Side-chain changes in a minibinder against a bacterial DUF3592 domain-containing protein

The binder covered a surface of strands and loops on its target, a bacterial DUF3592 domain-containing protein, where acidic side chains lay among small and hydrophobic ones.

The target sequence, which may be one domain of the protein, was: MGILAFLRRKKKTETAEERRSRLLTHGRITDGIIIDIEANDDGEAVAQYSYSVHGAEFESSDILTNEQVADGLRYAPGASVAIRFDQNNHGNSVIV

The starting design, a minibinder of 87 residues, was: SNGPPTPAEKEIIKMTTRQLNRALLAVLARVKKLKDEALKEELLKELEALFSATTYIFTRSKSLNEFMAAAEEVAAKIDAVKAKAAQ

This is the structural model for those sequences.
Amino acid sequence: MGILAFLRRKKKTETAEERRSRLLTHGRITDGIIIDIEANDDGEAVAQYSYSVHGAEFESSDILTNEQVADGLRYAPGASVAIRFDQNNHGNSVIV
Amino acid sequence: SNGPPTPAEKEIIKMTTRQLNRALLAVLARVKKLKDEALKEELLKELEALFSATTYIFTRSKSLNEFMAAAEEVAAKIDAVKAKAAQ
């Protein structure tokens, strides 16, 4: 098996932008709660949040845009936020 | 210090940010109970700006000293909102 054939057989990986667009378009919506906001090594604001799907609890994180950070009450710790999650992988989600 | 934060300094920044957010949440709860709708709207706008500012100083400060100076300014503004809500 040559390198080119190997790469063609490897499943195409989804970029972060493609994942977010797919979840915003096709994900199921629910309410989540912002737990905390932290900075990553690149200085981006990362919101940690929790939500329930059919009684199961999930925790995840998402990078807030500059527009979301400016909307300080909507994304404050303790705030209720809209979450879109992957119906086939309920822990895979984004903040709306 | 004026250099990039050490791991210990990053922990101080994280804990201070959590204290600011907790203070903001407590003041928000009080402001939401205000009967004066004009004052309530004014103070909600101030709190929105302070939540945003707290996130910006947490993510953008280049040193512990820069962070602490900005955090003290935010803390003073939180106290001012609290005082206005208490009238």

Two binder helices formed the starting interface. Helix 1 met the target's strand residues D36 and E38 and its loop residues L73 and P77. Helix 2 ran from the target stretch between V69 and A76 across to I37, E38, A39 and A45. Each step made one change to the best design so far and was ranked against it. All structures, contacts and rankings here came from computational prediction, and none was measured in a laboratory.

Step 1. E48G ranked far better than the starting design. On binder helix 2, E48 had rested against target L73 while holding its negative charge close to target D71. Glycine only grazed target G72 and L73, but binder L44 now reached L73, and binder S52 gained hydrogen bonds to the backbone of target A70 and G72. Removing the carboxylate probably relieved repulsion and let the helix settle closer, although the effects of charge and size were not separated. E48G was carried forward.

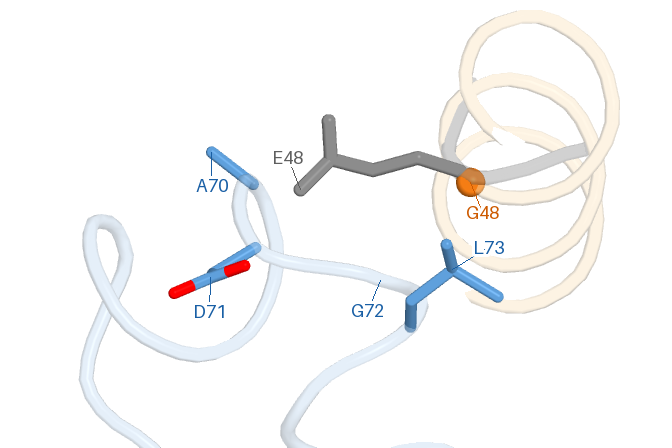
Binder change E48G near target A70, D71, G72 and L73, with the old side chain in gray, the new one in orange and target residues in blue. The close-ups each come from a single predicted structure, whose polar contacts are dashed; the discussion ignores those that don't recur across predictions.

Step 2. With F51T, the design ranked far lower. The phenylalanine on helix 2 had spread across target G72, L73, A76 and P77, whereas threonine reached only G72 and A76. A short, partly polar side chain apparently could not replace the broad ring on this nonpolar patch, and F51 stayed.

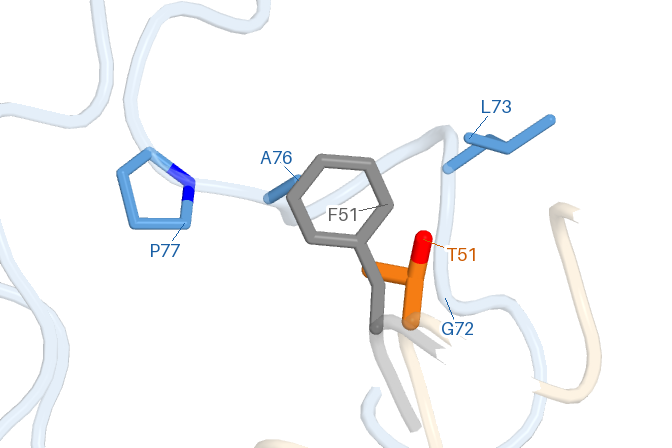
Binder change F51T beside target G72, L73, A76 and P77.

Step 3. S52Y ranked far worse than the best design so far. Serine at this helix 2 position had formed hydrogen bonds to the backbone of target V69, A70 and G72. The tyrosine variant could not be placed reliably on the target, so its contacts were unknown. One plausible explanation was that a large ring did not fit where the helix ran so close to the target backbone. S52 was retained.

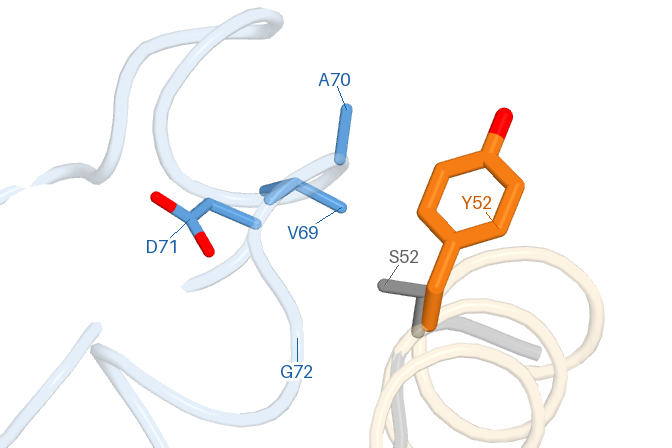
Binder change S52Y with target V69, A70, D71 and G72.

Step 4. L25Q ranked higher. On helix 1, leucine had made only nonpolar contact with target P77. Glutamine preserved that contact and added a hydrogen bond to the proline's backbone. Its methylene groups can lie against a ring while its amide donates to a carbonyl, a combination that seemed to suit this site. L25Q joined E48G in the best design so far.

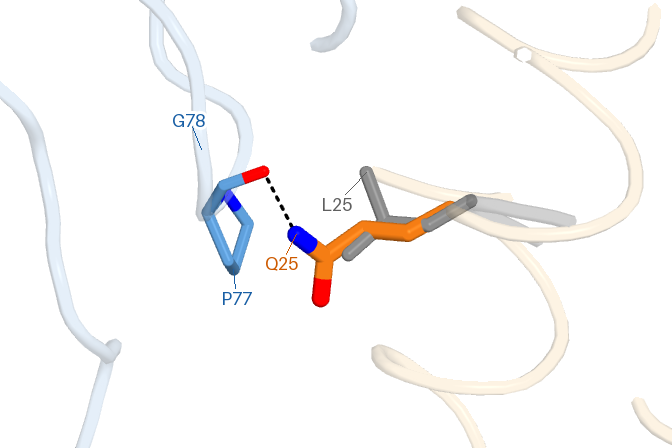
Binder change L25Q next to target P77 and G78.

Step 5. The T55M variant ranked worse. Threonine on helix 2 had touched target V69, and the longer methionine also reached I37 and A45. Binder K10, F58 and T59 made new contacts with target D41, A45 and E44, respectively, but binder Q25 lost its hydrogen bond to target P77. The added bulk may have shifted the binder at a cost that the extra contacts did not repay. The change was dropped.

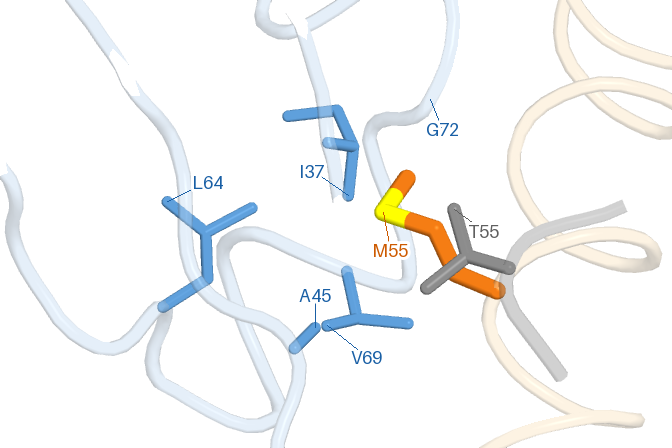
Binder change T55M among target I37, A45, L64, V69 and G72.

Step 6. F58M ranked far higher. Both side chains lay against target I37, E38 and A39 from helix 2, so the contacts alone did not explain the difference. Methionine is slimmer and more flexible than phenylalanine and may have followed the strand surface more easily. The best design so far now carried E48G+L25Q+F58M.

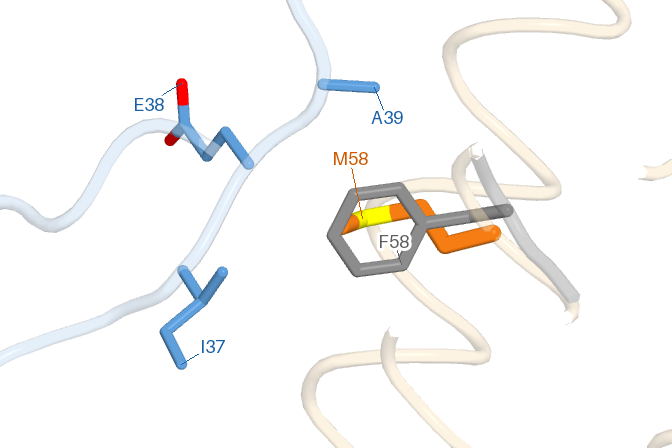
Binder change F58M against target I37, E38 and A39.

Step 7. After K14Y, the design ranked lower. The helix 1 lysine had lain along target E38 and formed a salt bridge with it, while tyrosine found no lasting contact with the target. Either the lost charge pair or the introduced ring could have been responsible, and this step alone could not distinguish them. K14 remained.

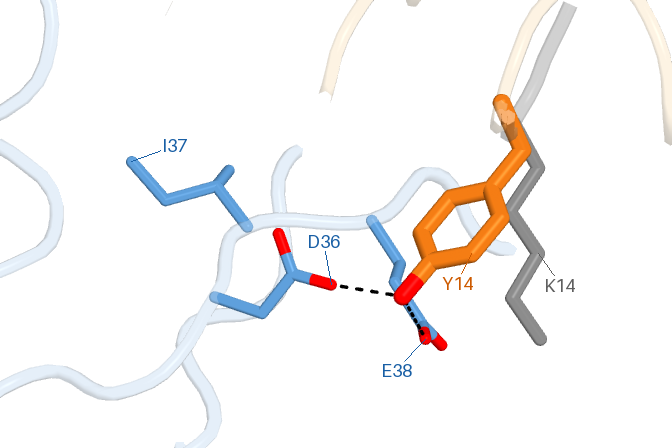
Binder change K14Y near target D36, I37 and E38.

Step 8. M58W ranked far worse. Tryptophan did not maintain methionine's contacts with target I37, E38 and A39, and binder R18 also lost its salt bridge to E38. Together with step 6, this suggested that bulky, rigid rings fitted poorly against this strand and that the largest could disturb neighboring interactions. Methionine was kept.

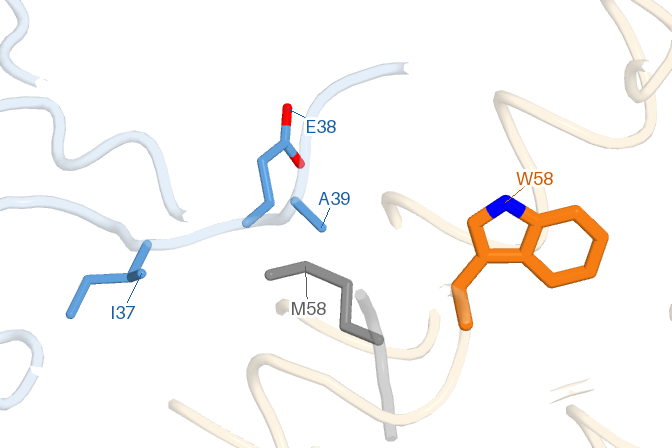
Binder change M58W beside target I37, E38 and A39.

Step 9. K14A left the ranking about the same. Alanine gave up the salt bridge and side-chain contact with target E38, while binder R22 gained a hydrogen bond to the backbone of target I35. The lysine's charge pair thus appeared dispensable or replaceable, which pointed to the tyrosine itself as the likelier problem in step 7. K14A was not adopted.

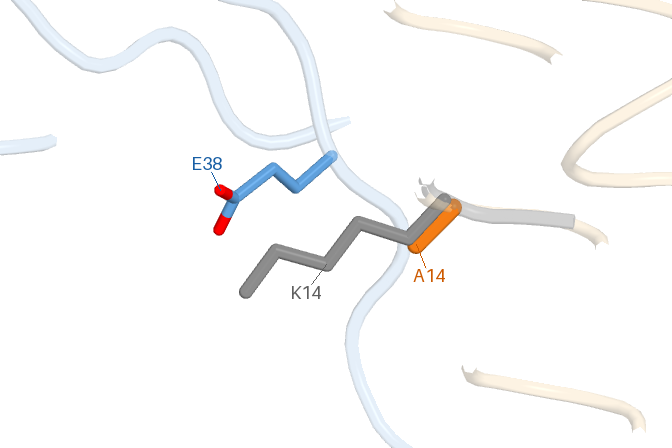
Binder change K14A with target E38.

Step 10. N21F ranked about level with the best design so far. Asparagine on helix 1 had touched target P77, and phenylalanine extended to target I37 as well. The ring was accommodated between these nonpolar residues, but the added contact brought no evident advantage, so N21 stayed.

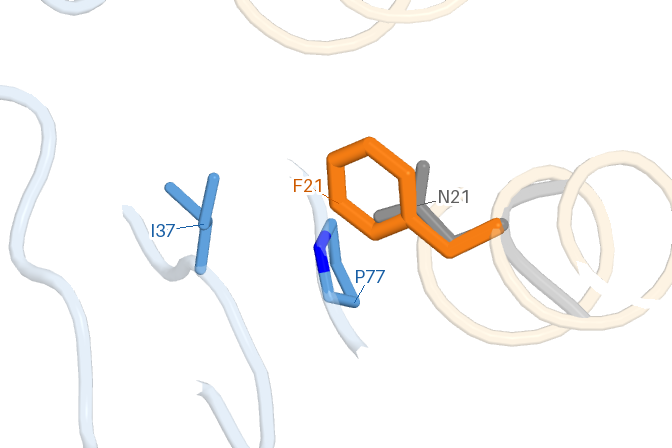
Binder change N21F near target I37 and P77.

Step 11. R18H made little difference to the ranking. From helix 1, arginine had leaned on target D36 and formed salt bridges with both D36 and E38. The shorter, mostly neutral histidine made a hydrogen bond to D36 instead. Binder T59 gained contact with target A39, and binder K14 no longer lay against E38. A hydrogen bond seemed an adequate substitute at these acidic residues, but R18 was retained.

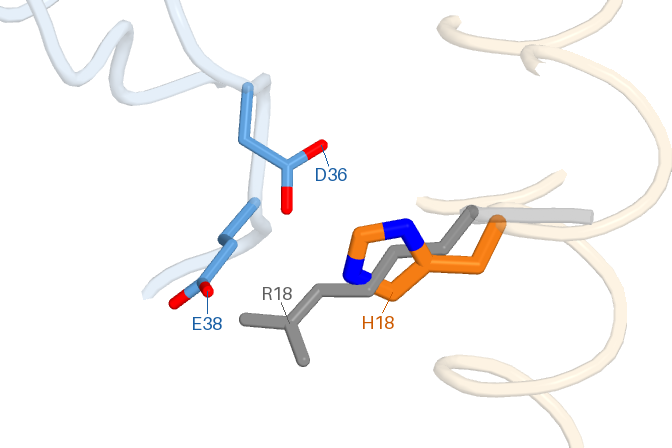
Binder change R18H next to target D36 and E38.

Step 12. With K10Y, the design ranked much as before. The helix 1 lysine had paired with D41 in a target loop, whereas tyrosine had no consistent partner, and binder K14 again lost its close fit against target E38. Salt bridges exposed to water often contribute little, which may have been the case here. The change was not kept.

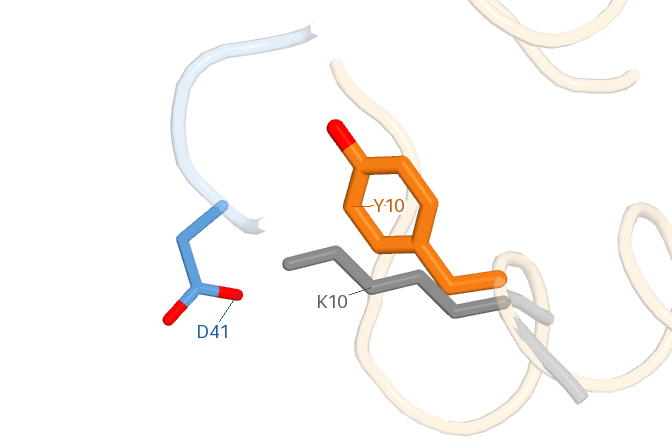
Binder change K10Y with target D41.

Step 13. M58K ranked far lower. In place of methionine's packing, lysine formed salt bridges with target D36 and E38 and a hydrogen bond to the backbone of I37. Binder S52, T55 and T59 gained contacts with target A70, I37 and A39, respectively. However, binder K14 lost its hold on E38, and binder R18 lost its salt bridge to D36. The new charge probably competed for acidic partners already in use, and may have been costly to bury. M58 stayed.

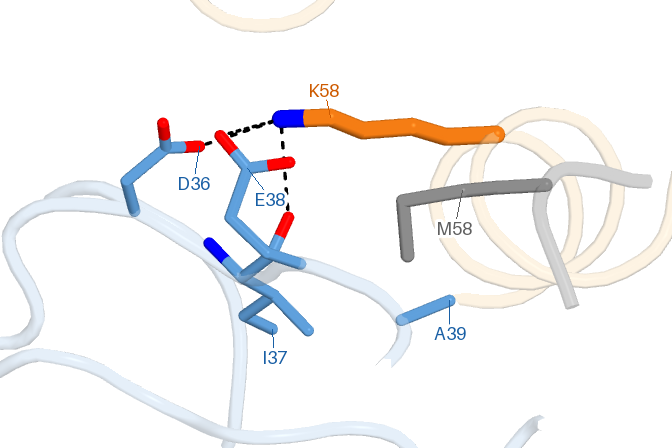
Binder change M58K alongside target D36, I37, E38 and A39.

Step 14. The K14Q variant ranked about the same. Glutamine still lay against target E38 and replaced the salt bridge with hydrogen bonds to the backbone of target I37 and A39. An amide is well suited to exposed strand backbone, but the similar standing of lysine, alanine and glutamine implied that no particular bond from this position was essential. K14 was left in place.

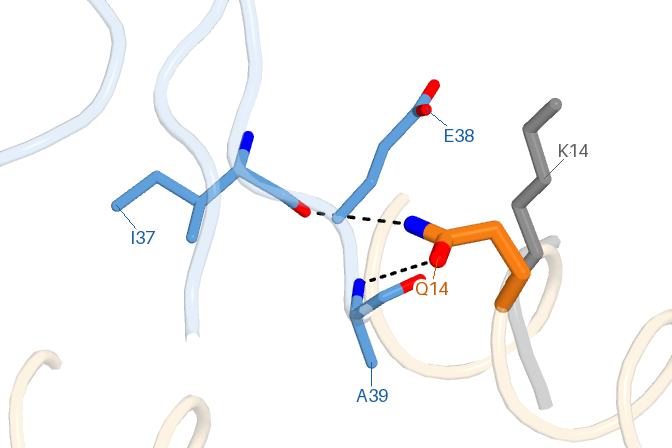
Binder change K14Q near target I37, E38 and A39.

Step 15. Y56Q ranked neither clearly higher nor lower. Tyrosine on helix 2 had rested on target V69, which glutamine only brushed. Binder S52 also traded its hydrogen bonds to target A70 and G72 for simple contact with A70. Neither the ring nor those bonds appeared critical, and the change was set aside.

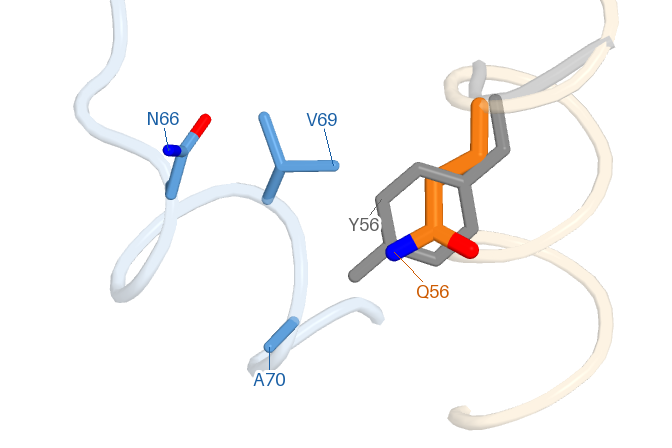
Binder change Y56Q beside target N66, V69 and A70.

Step 16. M58N ranked roughly on a par with the best design so far. Asparagine lost methionine's contacts with target I37 and E38 but touched A39 and formed a hydrogen bond to its backbone. Binder T59 also reached A39. The polar bond may have offset the reduced packing, and across all variants, position 58 seemed to favor an uncharged, nonaromatic side chain. Methionine was retained.

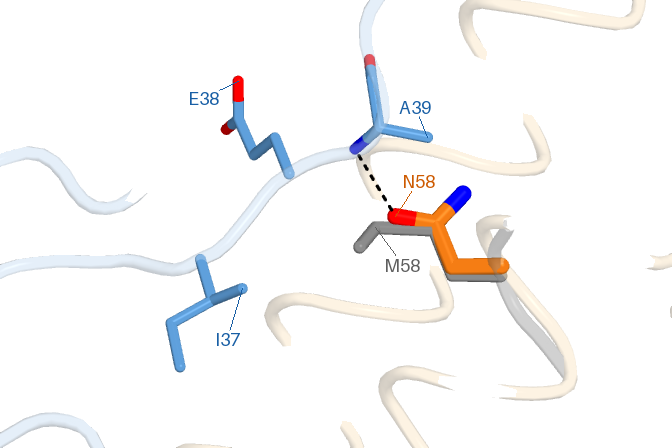
Binder change M58N against target I37, E38 and A39.

Step 17. S52A left the ranking essentially unchanged. Without the hydroxyl, the hydrogen bonds to the backbone of target V69, A70 and G72 disappeared. Alanine sat against A70 instead, and binder T59 gained contact with target A39. Set beside the tyrosine in step 3, this suggested that small size mattered more than hydrogen bonding at position 52. The change was not carried forward.

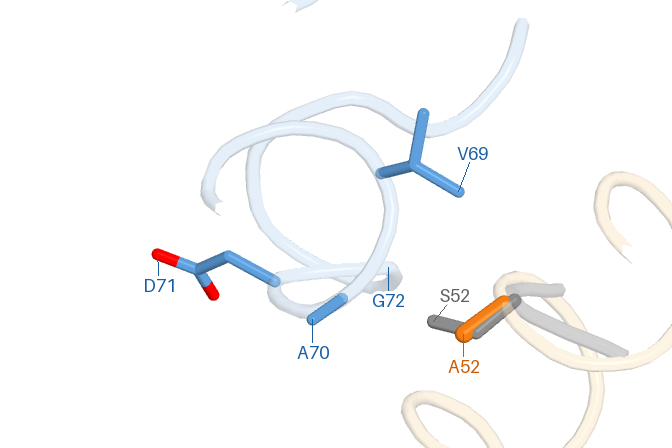
Binder change S52A with target V69, A70, D71 and G72.

The best design overall was L25Q+E48G+F58M, which ranked far better than the start and had a confidently predicted interface. Its sequence was: SNGPPTPAEKEIIKMTTRQLNRALQAVLARVKKLKDEALKEELLKELGALFSATTYIMTRSKSLNEFMAAAEEVAAKIDAVKAKAAQ

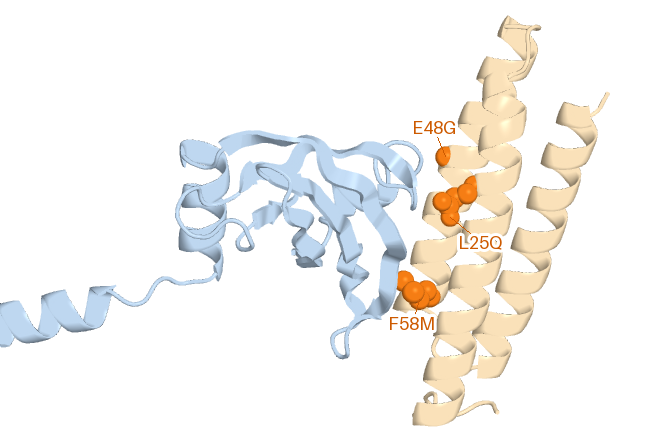
The whole final complex, with the target in pale blue, the binder in pale orange and the changes L25Q+E48G+F58M as orange spheres.

Against the target loop around G72 and L73, the predictions favored a close approach by helix 2. Binder position 48 did much better as glycine than as an acidic residue near target D71, and position 52 accepted serine or alanine but not tyrosine. The broad ring of binder F51 covered target G72, L73, A76 and P77, and threonine was a poor substitute. Binder L28 and L44 also touched L73, though neither was varied. At binder position 25, glutamine was preferred to leucine, probably because it could both touch target P77 and bond to its backbone.

Against the target strand from D36 to A39, the predictions favored a neutral side chain of moderate size at binder position 58, either methionine or asparagine, and strongly disfavored aromatic rings or lysine. Nearby, compact threonine was preferred to methionine at position 55. Binder positions 10, 18, 21 and 56 tolerated the single replacements tried, and position 14 tolerated alanine and glutamine but not tyrosine. Extra contacts and salt bridges did not by themselves raise the ranking: the predictions favored side chains that fitted the available space, kept the nonpolar patch covered and avoided placing like charges together.